Student: Which surface does the binder cover on this Hpt domain protein from Rhodobacterales? Here are the sequences.

Target: MDPQKLTDLYSQLGETSAEDVVCRAIEELAVRLTHCERLWRQNDVENLRKSARSLIAISEQIGMIAMASIAQDVTNAIDSDDAPAVAATLFRLIRVGESSLTAVWEQHDLTV

Starting antibody Fv: VH: EVQLVESGGGLVQPGGSLRLSCAASGFSLRRKLMSWVRQAPGKGLEWVSLIFPRGTKNYADSVKGRFIISRDNSKNTLYLQMNSLRAEDTAVYYCARQSAGGDPTVWGQGTTVTVSS VL: DIQLTQSPSFLSASVGDRVTITCRASQGMIYNLAWYQQKPGKAPKLLIYGADNLESGVPSRFSGSGSGTEFKLTISSLQPEDFATYYCQQSTILLTVTFGQGTRLEIK

Structure prediction before any mutation:
Amino acid sequence: MDPQKLTDLYSQLGETSAEDVVCRAIEELAVRLTHCERLWRQNDVENLRKSARSLIAISEQIGMIAMASIAQDVTNAIDSDDAPAVAATLFRLIRVGESSLTAVWEQHDLTV
Amino acid sequence: EVQLVESGGGLVQPGGSLRLSCAASGFSLRRKLMSWVRQAPGKGLEWVSLIFPRGTKNYADSVKGRFIISRDNSKNTLYLQMNSLRAEDTAVYYCARQSAGGDPTVWGQGTTVTVSS
Amino acid sequence: DIQLTQSPSFLSASVGDRVTITCRASQGMIYNLAWYQQKPGKAPKLLIYGADNLESGVPSRFSGSGSGTEFKLTISSLQPEDFATYYCQQSTILLTVTFGQGTRLEIK
């Protein structure tokens, strides 16, 4: 995660508006990650590629560099027609995604 | 003291409706991931629904299309609207607050819903 | 959808015994597993989160272990207050919650 990206966001928008952007991004990432997993189980590779690509921009918006990189790896595995690599990179995306979403929630004290 | 208190349970006929409420105290619902979990008599825990702070929702397949989770942050209250009730919906319904890791950690004492002719 | 299967479903043991309860995923990986204790008429209580982290206030005789698709809850020396039903639980990407069917632990 790039903490400077979040700091810049808070500086530019103010606390309340930046928190709204972060909360919206977390919710959208959770939905899209779950959708990727479902599409993979359905063997819908074309829509999986689209959904994984959509994660890159959202992840970058709030500084989730590892998620963005792994999402790119999923699209690359699909483009290489490498089904084992698609499964491996997707499960890594989900694991790292869960950790990243949790870390952002905790860092910005959304528990109060 | 952090508390969740459920209410609105009762006896209802199949096909009927009930609205459950969960009043939160000691914390604000505004930024919390909240859930409903139920437990049929003598059975295990079954997750029913959750709602994100900004209103994104998800449901178990068994209730999808019949139950509606909602929140009213100004009243610090979570709701579950239950429509088209069936005998298998008979259970104790718990309200829960989820941790940042996504685990239900603060639980209410539950409210009982009985669906019977 | 992931299903969690606990084994055994029922366990009879004596005070002082070491017991182990297993939770296994039907498909996919478990990466955020929790364990709960529930006594009759009461709401569940969190014991372990993240597979092996003890929740504050939970006695050290409880421990969690495992990775991938198989996880274990261990009670190193049973106490009278430990007779209860135990559930494993996982959340997937904050959007779904799944519980195991439960393991009832009774006094022998």
């Amino acid at each position: 995660m790039d903490p400077q990206k979040l700091t810049d966001l808070y500086s530019q928008l103010g606390e309340t508006s930046a928190e709204d952007v972060v909360c919206r991004a977390i919710e959208e990432l959770a939905v899209r990650l779950t959708h990727c997993e479902r599409l993979w189980r359905q063997n819908d590779v074309e829509n999986l590629r689209k959904s994984a690509r959509s994660l890159i921009a959202i992840s970058e918006q709030i500084g989730m560099i590892a998620m963005a990189s792994i999402a790119q790896d999923v699209t690359n595995a699909i483009d290489s027609d490498d089904a084992p690599a698609v499964a491996a990179t997707l499960f890594r995306l989900i694991r790292v995604g869960e950790s990243s979403l949790t870390a952002v929630w905790e860092q910005h004290d959304l528990t109060v | 003291e952090v508390q969740l208190v459920e209410s609105g349970g009762g006896l209802v006929q199949p096909g009927g409706s009930l609205r459950l409420s969960c009043a939160a105290s000691g914390f604000s619902l505004r930024r919390k991931l909240m859930s409903w979990v139920r437990q049929a008599p003598g059975k295990g825990l079954e997750w029913v629904s959750l709602i994100f702070p900004r209103g994104t929702k998800n449901y178990a397949d068994s209730v999808k299309g019949r139950f509606i989770i909602s929140r009213d942050n100004s009243k610090n209250t979570l709701y579950l609207q239950m429509n088209s009730l069936r005998a298998e919906d008979t259970a104790v319904y718990y309200c829960a607050r989820q941790s940042a890791g996504g685990d239900p950690t603060v639980w209410g004492q539950g409210t009982t819903v009985t669906v019977s002719s | 959808d992931i299903q969690l299967t606990q084994s055994p479903s029922f366990l009879s043991a004596s005070v002082g015994d070491r017991v182990t309860i297993t939770c296994r995923a039907s498909q996919g990986m478990i990466y955020n597993l929790a364990w709960y204790q529930q006594k009759p008429g009461k709401a569940p209580k969190l014991l372990i989160y993240g597979a092996d982290n003890l929740e504050s206030g939970v006695p050290s005789r409880f421990s969690g272990s495992g990775s991938g698709t198989e996880f274990k809850l261990t009670i190193s020396s049973l106490q009278p207050e430990d007779f209860a039903t135990y559930y494993c639980q996982q959340s997937t990407i904050l959007l779904t919650v799944t519980f195991g069917q439960g393991t009832r632990l009774e006094i022998k």

Tutor: It covers a mostly helical face, with acidic E19, D20 and E27 on one stretch and I94, E98, L101 and W105 on another. Binder residues carry a VH or VL label and are numbered sequentially along each chain; unlabelled residues are the target's. All structures and binding outcomes here are computed, not measured.

Student: In the first round, does VH Q98V make the binder less effective?

Tutor: Yes, less effective, by prediction. VH Q98, in CDR-H3, has no stable target contact, and the variant has no reliable pose. The glutamine may support the loop, but contacts don't explain the loss.

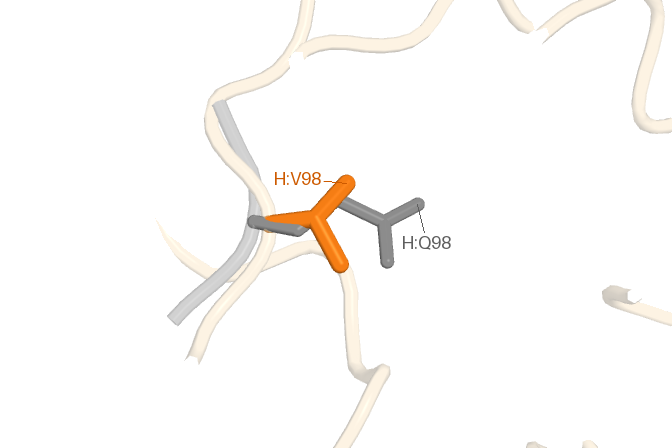
VH Q98V, with no target residue near enough to draw; close-ups show old side chains gray, new ones orange and target residues blue. These views use one predicted model apiece and draw its polar contacts as dashes; the discussion ignores those that don't recur across predictions.

Student: Does VH R31V bind more tightly or more loosely than the current lead?

Tutor: Far more loosely, the prediction says. This CDR-H1 arginine lies against E19 and L110 and forms a salt bridge with E19. The valine variant cannot be placed with confidence, plausibly because it lacks both reach and charge.

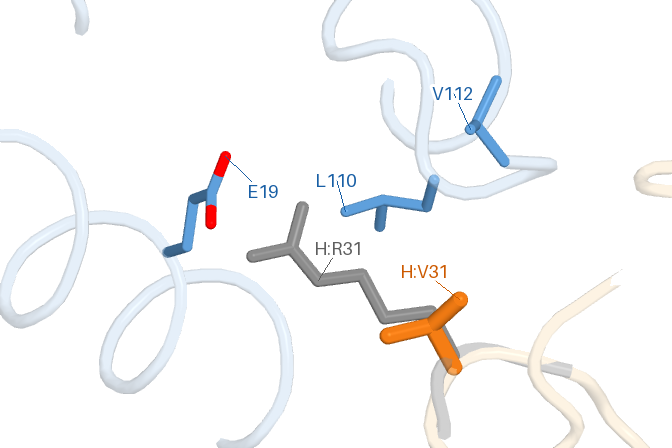
VH R31V overlaid on the earlier pose, with target E19, L110 and V112.

Student: In the model, do VH F52N and VH T56H together tighten or loosen the complex?

Tutor: They loosen it greatly, leaving the pose uncertain. In CDR-H2, VH F52 rests on E27, A30 and W105, while VH T56 hydrogen-bonds to E27. Losing either the ring or the hydroxyl could be responsible.

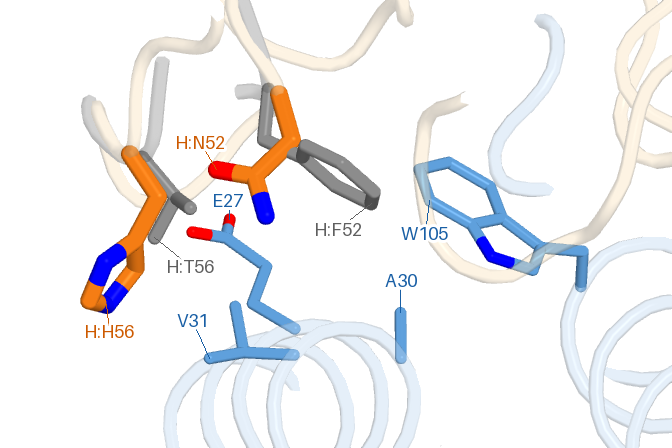
VH F52N and T56H overlaid on the earlier pose, with target E27, A30, V31 and W105.

Student: Judge VL L95Y: does predicted binding drop?

Tutor: Yes, it drops. This CDR-L3 leucine nestles against V31 and T34. No dependable pose emerges with tyrosine, whose rigid ring may fit that spot poorly.

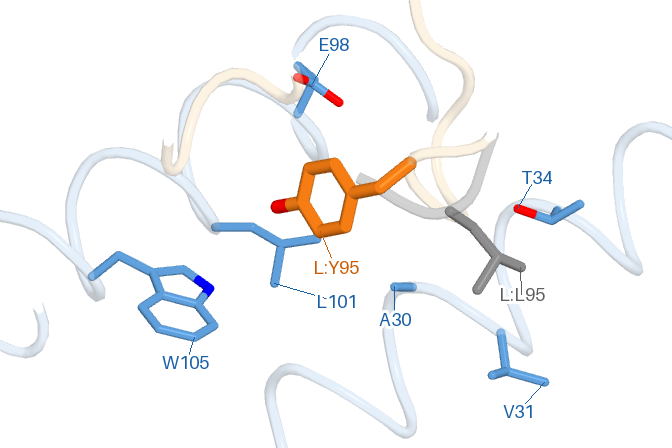
VL L95Y overlaid on the earlier pose, with target A30, V31, T34, E98, L101 and W105.

Student: Does VH R31W with VL T92N make the binder less effective?

Tutor: Yes, in the model, and the pose is unresolved. Tryptophan cannot replace the salt bridge to E19, whereas VL T92, in CDR-L3, only grazes T34. I suspect the arginine's loss, but this round cannot separate them.

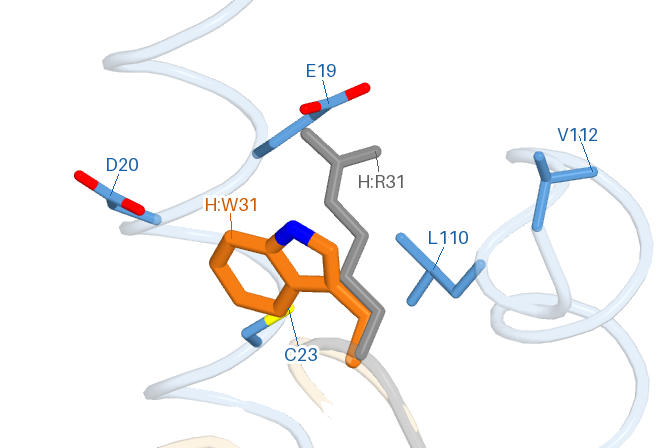
VH R31W overlaid on the earlier pose, with target E19, D20, C23, L110 and V112.

Student: Is VL Y31K tighter or looser than the current lead?

Tutor: Neither; it is predicted to bind about as well. The CDR-L1 tyrosine leans on I94, R95 and E98, and lysine makes no lasting contact, so that packing seems dispensable. The lead keeps its tyrosine.

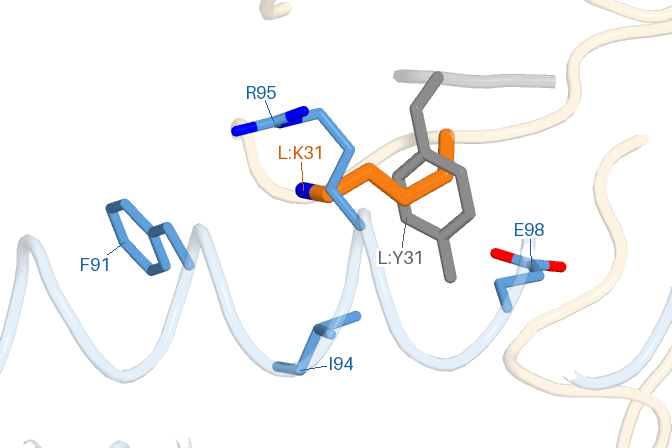
VL Y31K, with target F91, I94, R95 and E98.

Student: Do VH P53I and VL L95F tighten or loosen the modelled complex?

Tutor: They loosen it, and no trustworthy pose remains. VH P53, in CDR-H2, touches W105, and VL L95 touches V31 and T34. A ring at VL 95 again accompanies a loss, though the isoleucine could contribute.

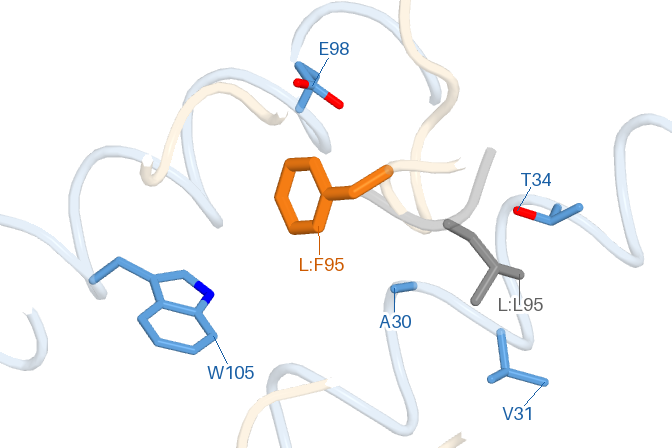
VL L95F overlaid on the earlier pose, with target A30, V31, T34, E98 and W105.

Student: Judge VH R31H: does binding drop?

Tutor: Yes, predicted binding drops, with no clear pose. Histidine is shorter than arginine and mostly neutral, so it is probably a poor partner for E19.

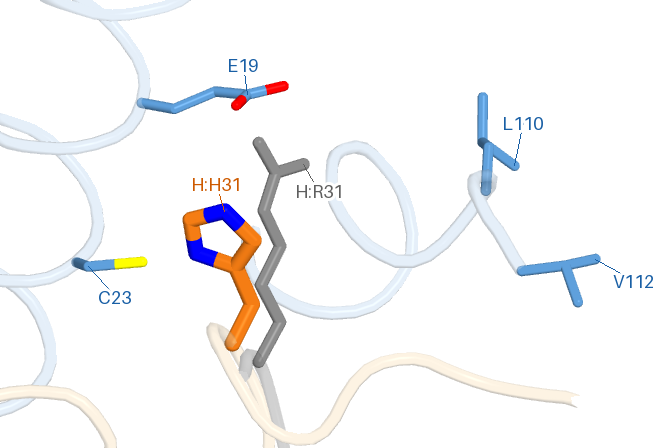
VH R31H, with target E19, C23, L110 and V112.

Student: Does VH R54N make the binder less effective?

Tutor: Yes, far less, as computed. This CDR-H2 arginine pairs with D20, lies along C23, R24 and E27, and hydrogen-bonds to E27 through backbone, although R24 is an unwelcome like charge. The variant has no settled pose; asparagine may simply cover too little of the helix.

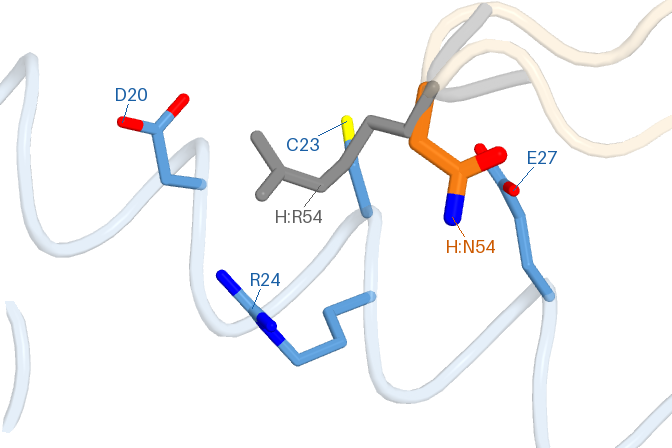
VH R54N overlaid on the earlier pose, with target D20, C23, R24 and E27.

Student: And VH R54W, tighter or looser?

Tutor: Looser by prediction, though less severely than asparagine, and again without a reliable pose. Tryptophan offers surface but gives up the D20 salt bridge, and its double ring may fit awkwardly.

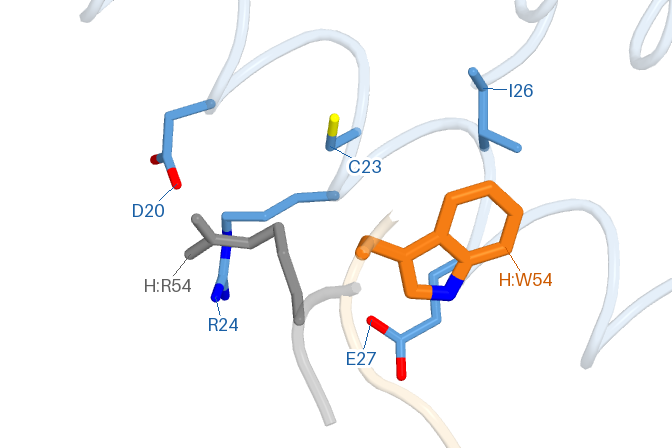
VH R54W, with target D20, C23, R24, I26 and E27.

Student: In the model, does VH P53F tighten or loosen the complex?

Tutor: It tightens it and becomes the current lead. Proline touches only W105; phenylalanine reaches C23 and I26 too, with a backbone hydrogen bond to E27. It likely fills a hydrophobic patch between the helices. Nearby, VH F52 gains I26, while the D20 salt bridge and C23 contact pass from VH R54 to VH R31.

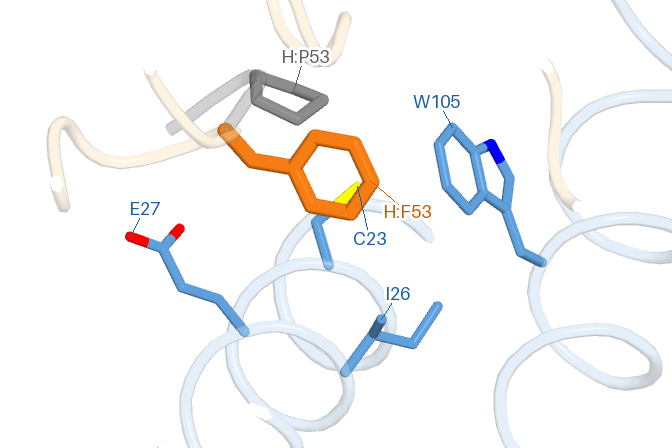
VH P53F, with target C23, I26, E27 and W105.

Student: Judge VH F52Y with VH R54N: does predicted binding drop?

Tutor: Yes, steeply, and the pose becomes uncertain. VH F52 sits against I26, E27 and A30, and VH R54 against R24 and E27. The asparagine alone is very costly in the earlier lead, so we cannot blame tyrosine's hydroxyl.

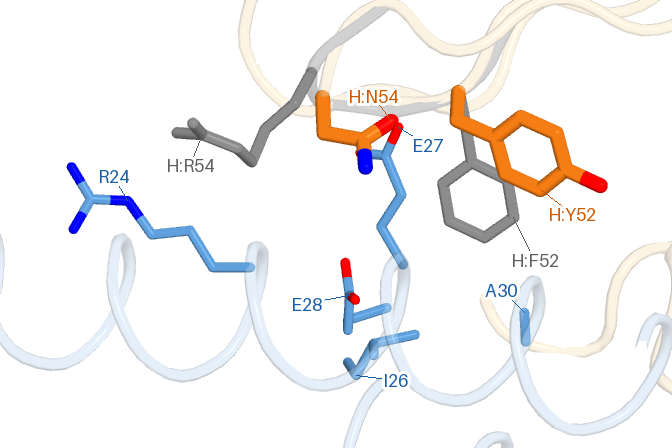
VH R54N and F52Y overlaid on the earlier pose, with target R24, I26, E27, E28 and A30.

Student: Does VH R54F with VL T92S make the binder less effective?

Tutor: No, more effective in the model, and both enter the current lead. Phenylalanine keeps the R24 and E27 contacts, adds C23 and removes the like charge beside R24. With VH R31 now pairing with D20, the arginine's charge may be expendable. VL 92 only brushes E98 either way, so the ring is the likelier cause, though neither substitution is isolated.

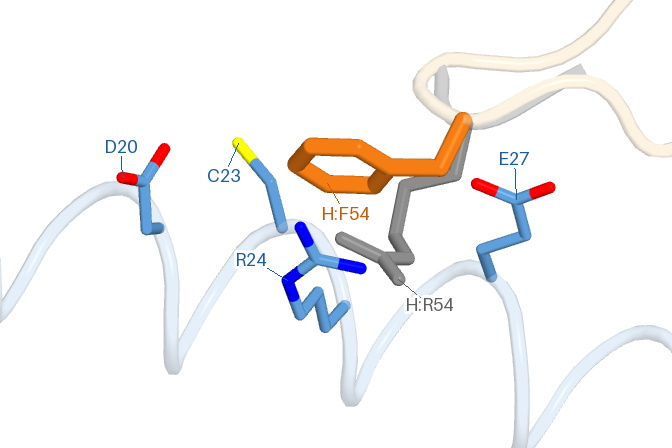
VH R54F, with target D20, C23, R24 and E27.

Student: Is VH L33V tighter or looser than the current lead?

Tutor: Tighter, by prediction, so it is carried forward. Both side chains meet W105 from CDR-H1, but the smaller valine may let neighbouring loops settle differently. Backbone hydrogen bonds appear from VH R31 to H108 and from VH A100 to D109, and VH F53 reaches H108. Meanwhile VH F52 and VL I93 leave A30, and VH F54 stops packing against E27.

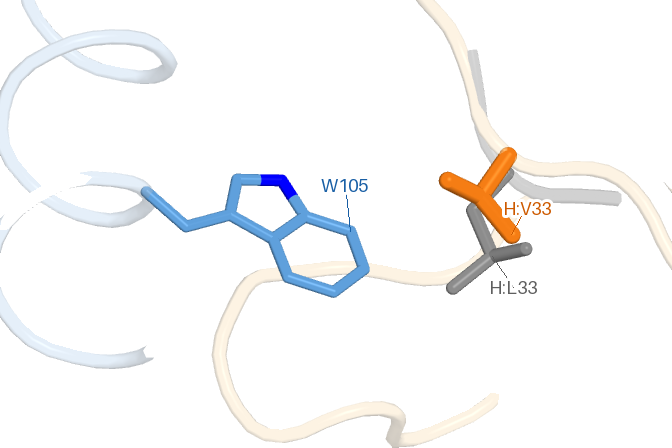
VH L33V, with target W105.

Student: Do VH R31G and VH F52W tighten or loosen the modelled complex?

Tutor: They loosen it greatly. Glycine gives up the salt bridges to E19 and D20 and only skims C23 and H108. Tryptophan keeps I26, E27 and W105 and adds A30, yet VH F53 loses H108, and the backbone bonds from VH G55 to E27 and VH A100 to D109 disappear.

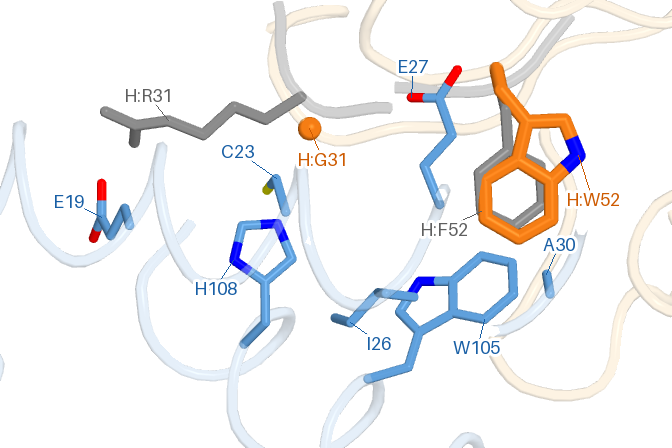
VH R31G and F52W, with target E19, C23, I26, E27, A30, W105 and H108.

Student: Judge VH R31G alone: does binding drop?

Tutor: Yes, predicted binding drops, though less than with the pair. The backbone bond to H108 survives, but the side-chain packing and both salt bridges go, which points again to arginine's charge and reach. The comparison suggests that VH F52W adds harm, at least alongside glycine.

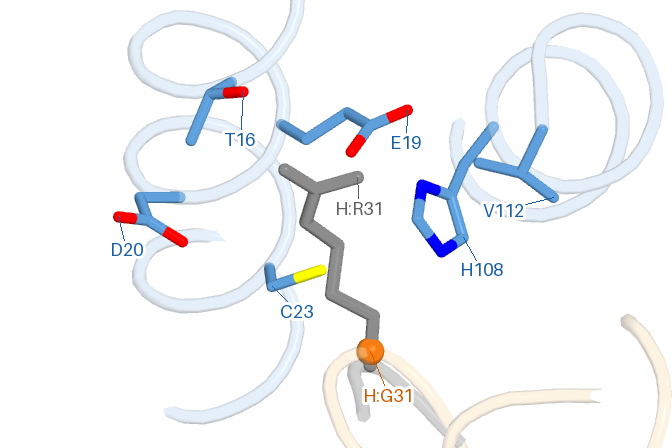
VH R31G, with target T16, E19, D20, C23, H108 and V112.

Student: Does VH A100P make the binder less effective?

Tutor: No; about equally effective in the model, so alanine stays. Proline keeps this CDR-H3 position against W105 and E106 and swaps the backbone bond to D109 for packing. VL I93 regains A30, while the H108 contacts of VH R31 and F53 and a VL N32 bond to T102 go. Those appear individually negotiable.

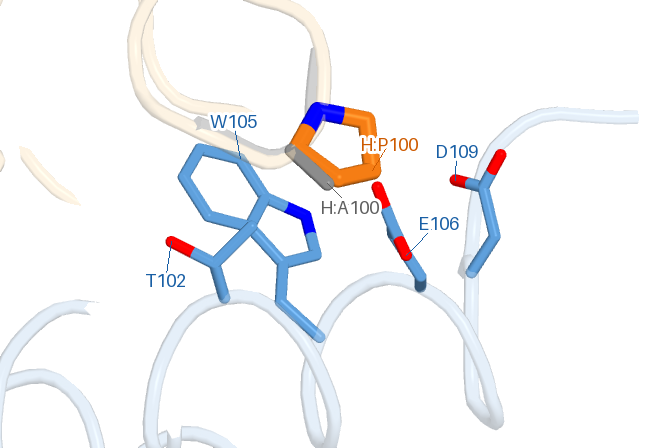
VH A100P, with target T102, W105, E106 and D109.

Student: Is VH V33I with VH F53N tighter or looser than the current lead?

Tutor: Far looser, as predicted. Isoleucine still meets W105, but asparagine retains only C23, losing I26, W105, H108 and the backbone bond to E27. Backbone bonds elsewhere to H108, D109 and E27 also vanish. A small polar group on a hydrophobic patch is the likelier culprit, though the bulkier isoleucine may share the blame.

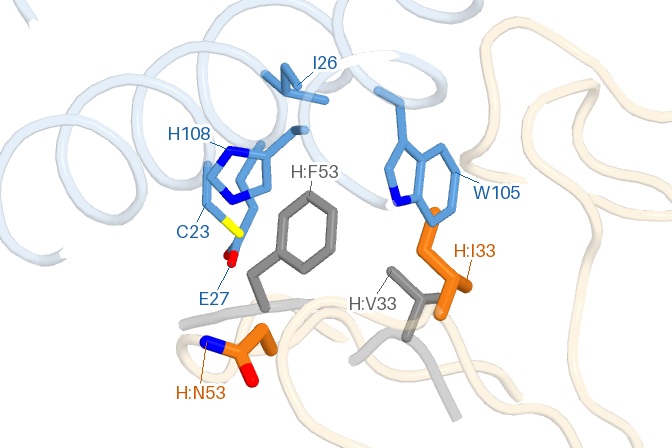
VH F53N and V33I, with target C23, I26, E27, W105 and H108.

Student: Which design comes out best overall?

Tutor: The one carrying VH L33V, P53F and R54F with VL T92S. Its predicted binding is far better than the start's, and its modelled interface is confident.

Final sequences: VH: EVQLVESGGGLVQPGGSLRLSCAASGFSLRRKVMSWVRQAPGKGLEWVSLIFFFGTKNYADSVKGRFIISRDNSKNTLYLQMNSLRAEDTAVYYCARQSAGGDPTVWGQGTTVTVSS VL: DIQLTQSPSFLSASVGDRVTITCRASQGMIYNLAWYQQKPGKAPKLLIYGADNLESGVPSRFSGSGSGTEFKLTISSLQPEDFATYYCQQSSILLTVTFGQGTRLEIK

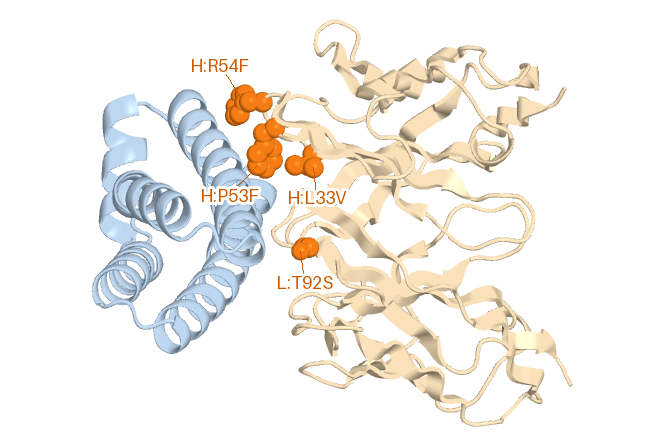
The final complex, with the target pale blue, the binder pale orange and side chains that differ from the start as orange spheres.

Student: So what does this target want from a binder?

Tutor: The predictions favor arginine at VH 31 facing E19 and D20, with VH R30 also pairing with D20. They favor phenylalanines at VH 52, 53 and 54, covering C23, R24, I26 and W105, while CDR-H2 backbone and VH T56 hydrogen-bond to E27. Valine suits VH 33 beside W105. In CDR-L3, aliphatic VL I93, L94 and L95 cover the surface from A30 and V31 across to I94 and L101.

They disfavor replacing VH R31, putting valine at VH 98, asparagine or tryptophan at VH 54, or a ring at VL 95. Asparagine at VH 52 or 53 also looks unfavorable, though only paired substitutions support that. VL 31 and VH 100 show some tolerance, accepting lysine and proline respectively with little predicted change.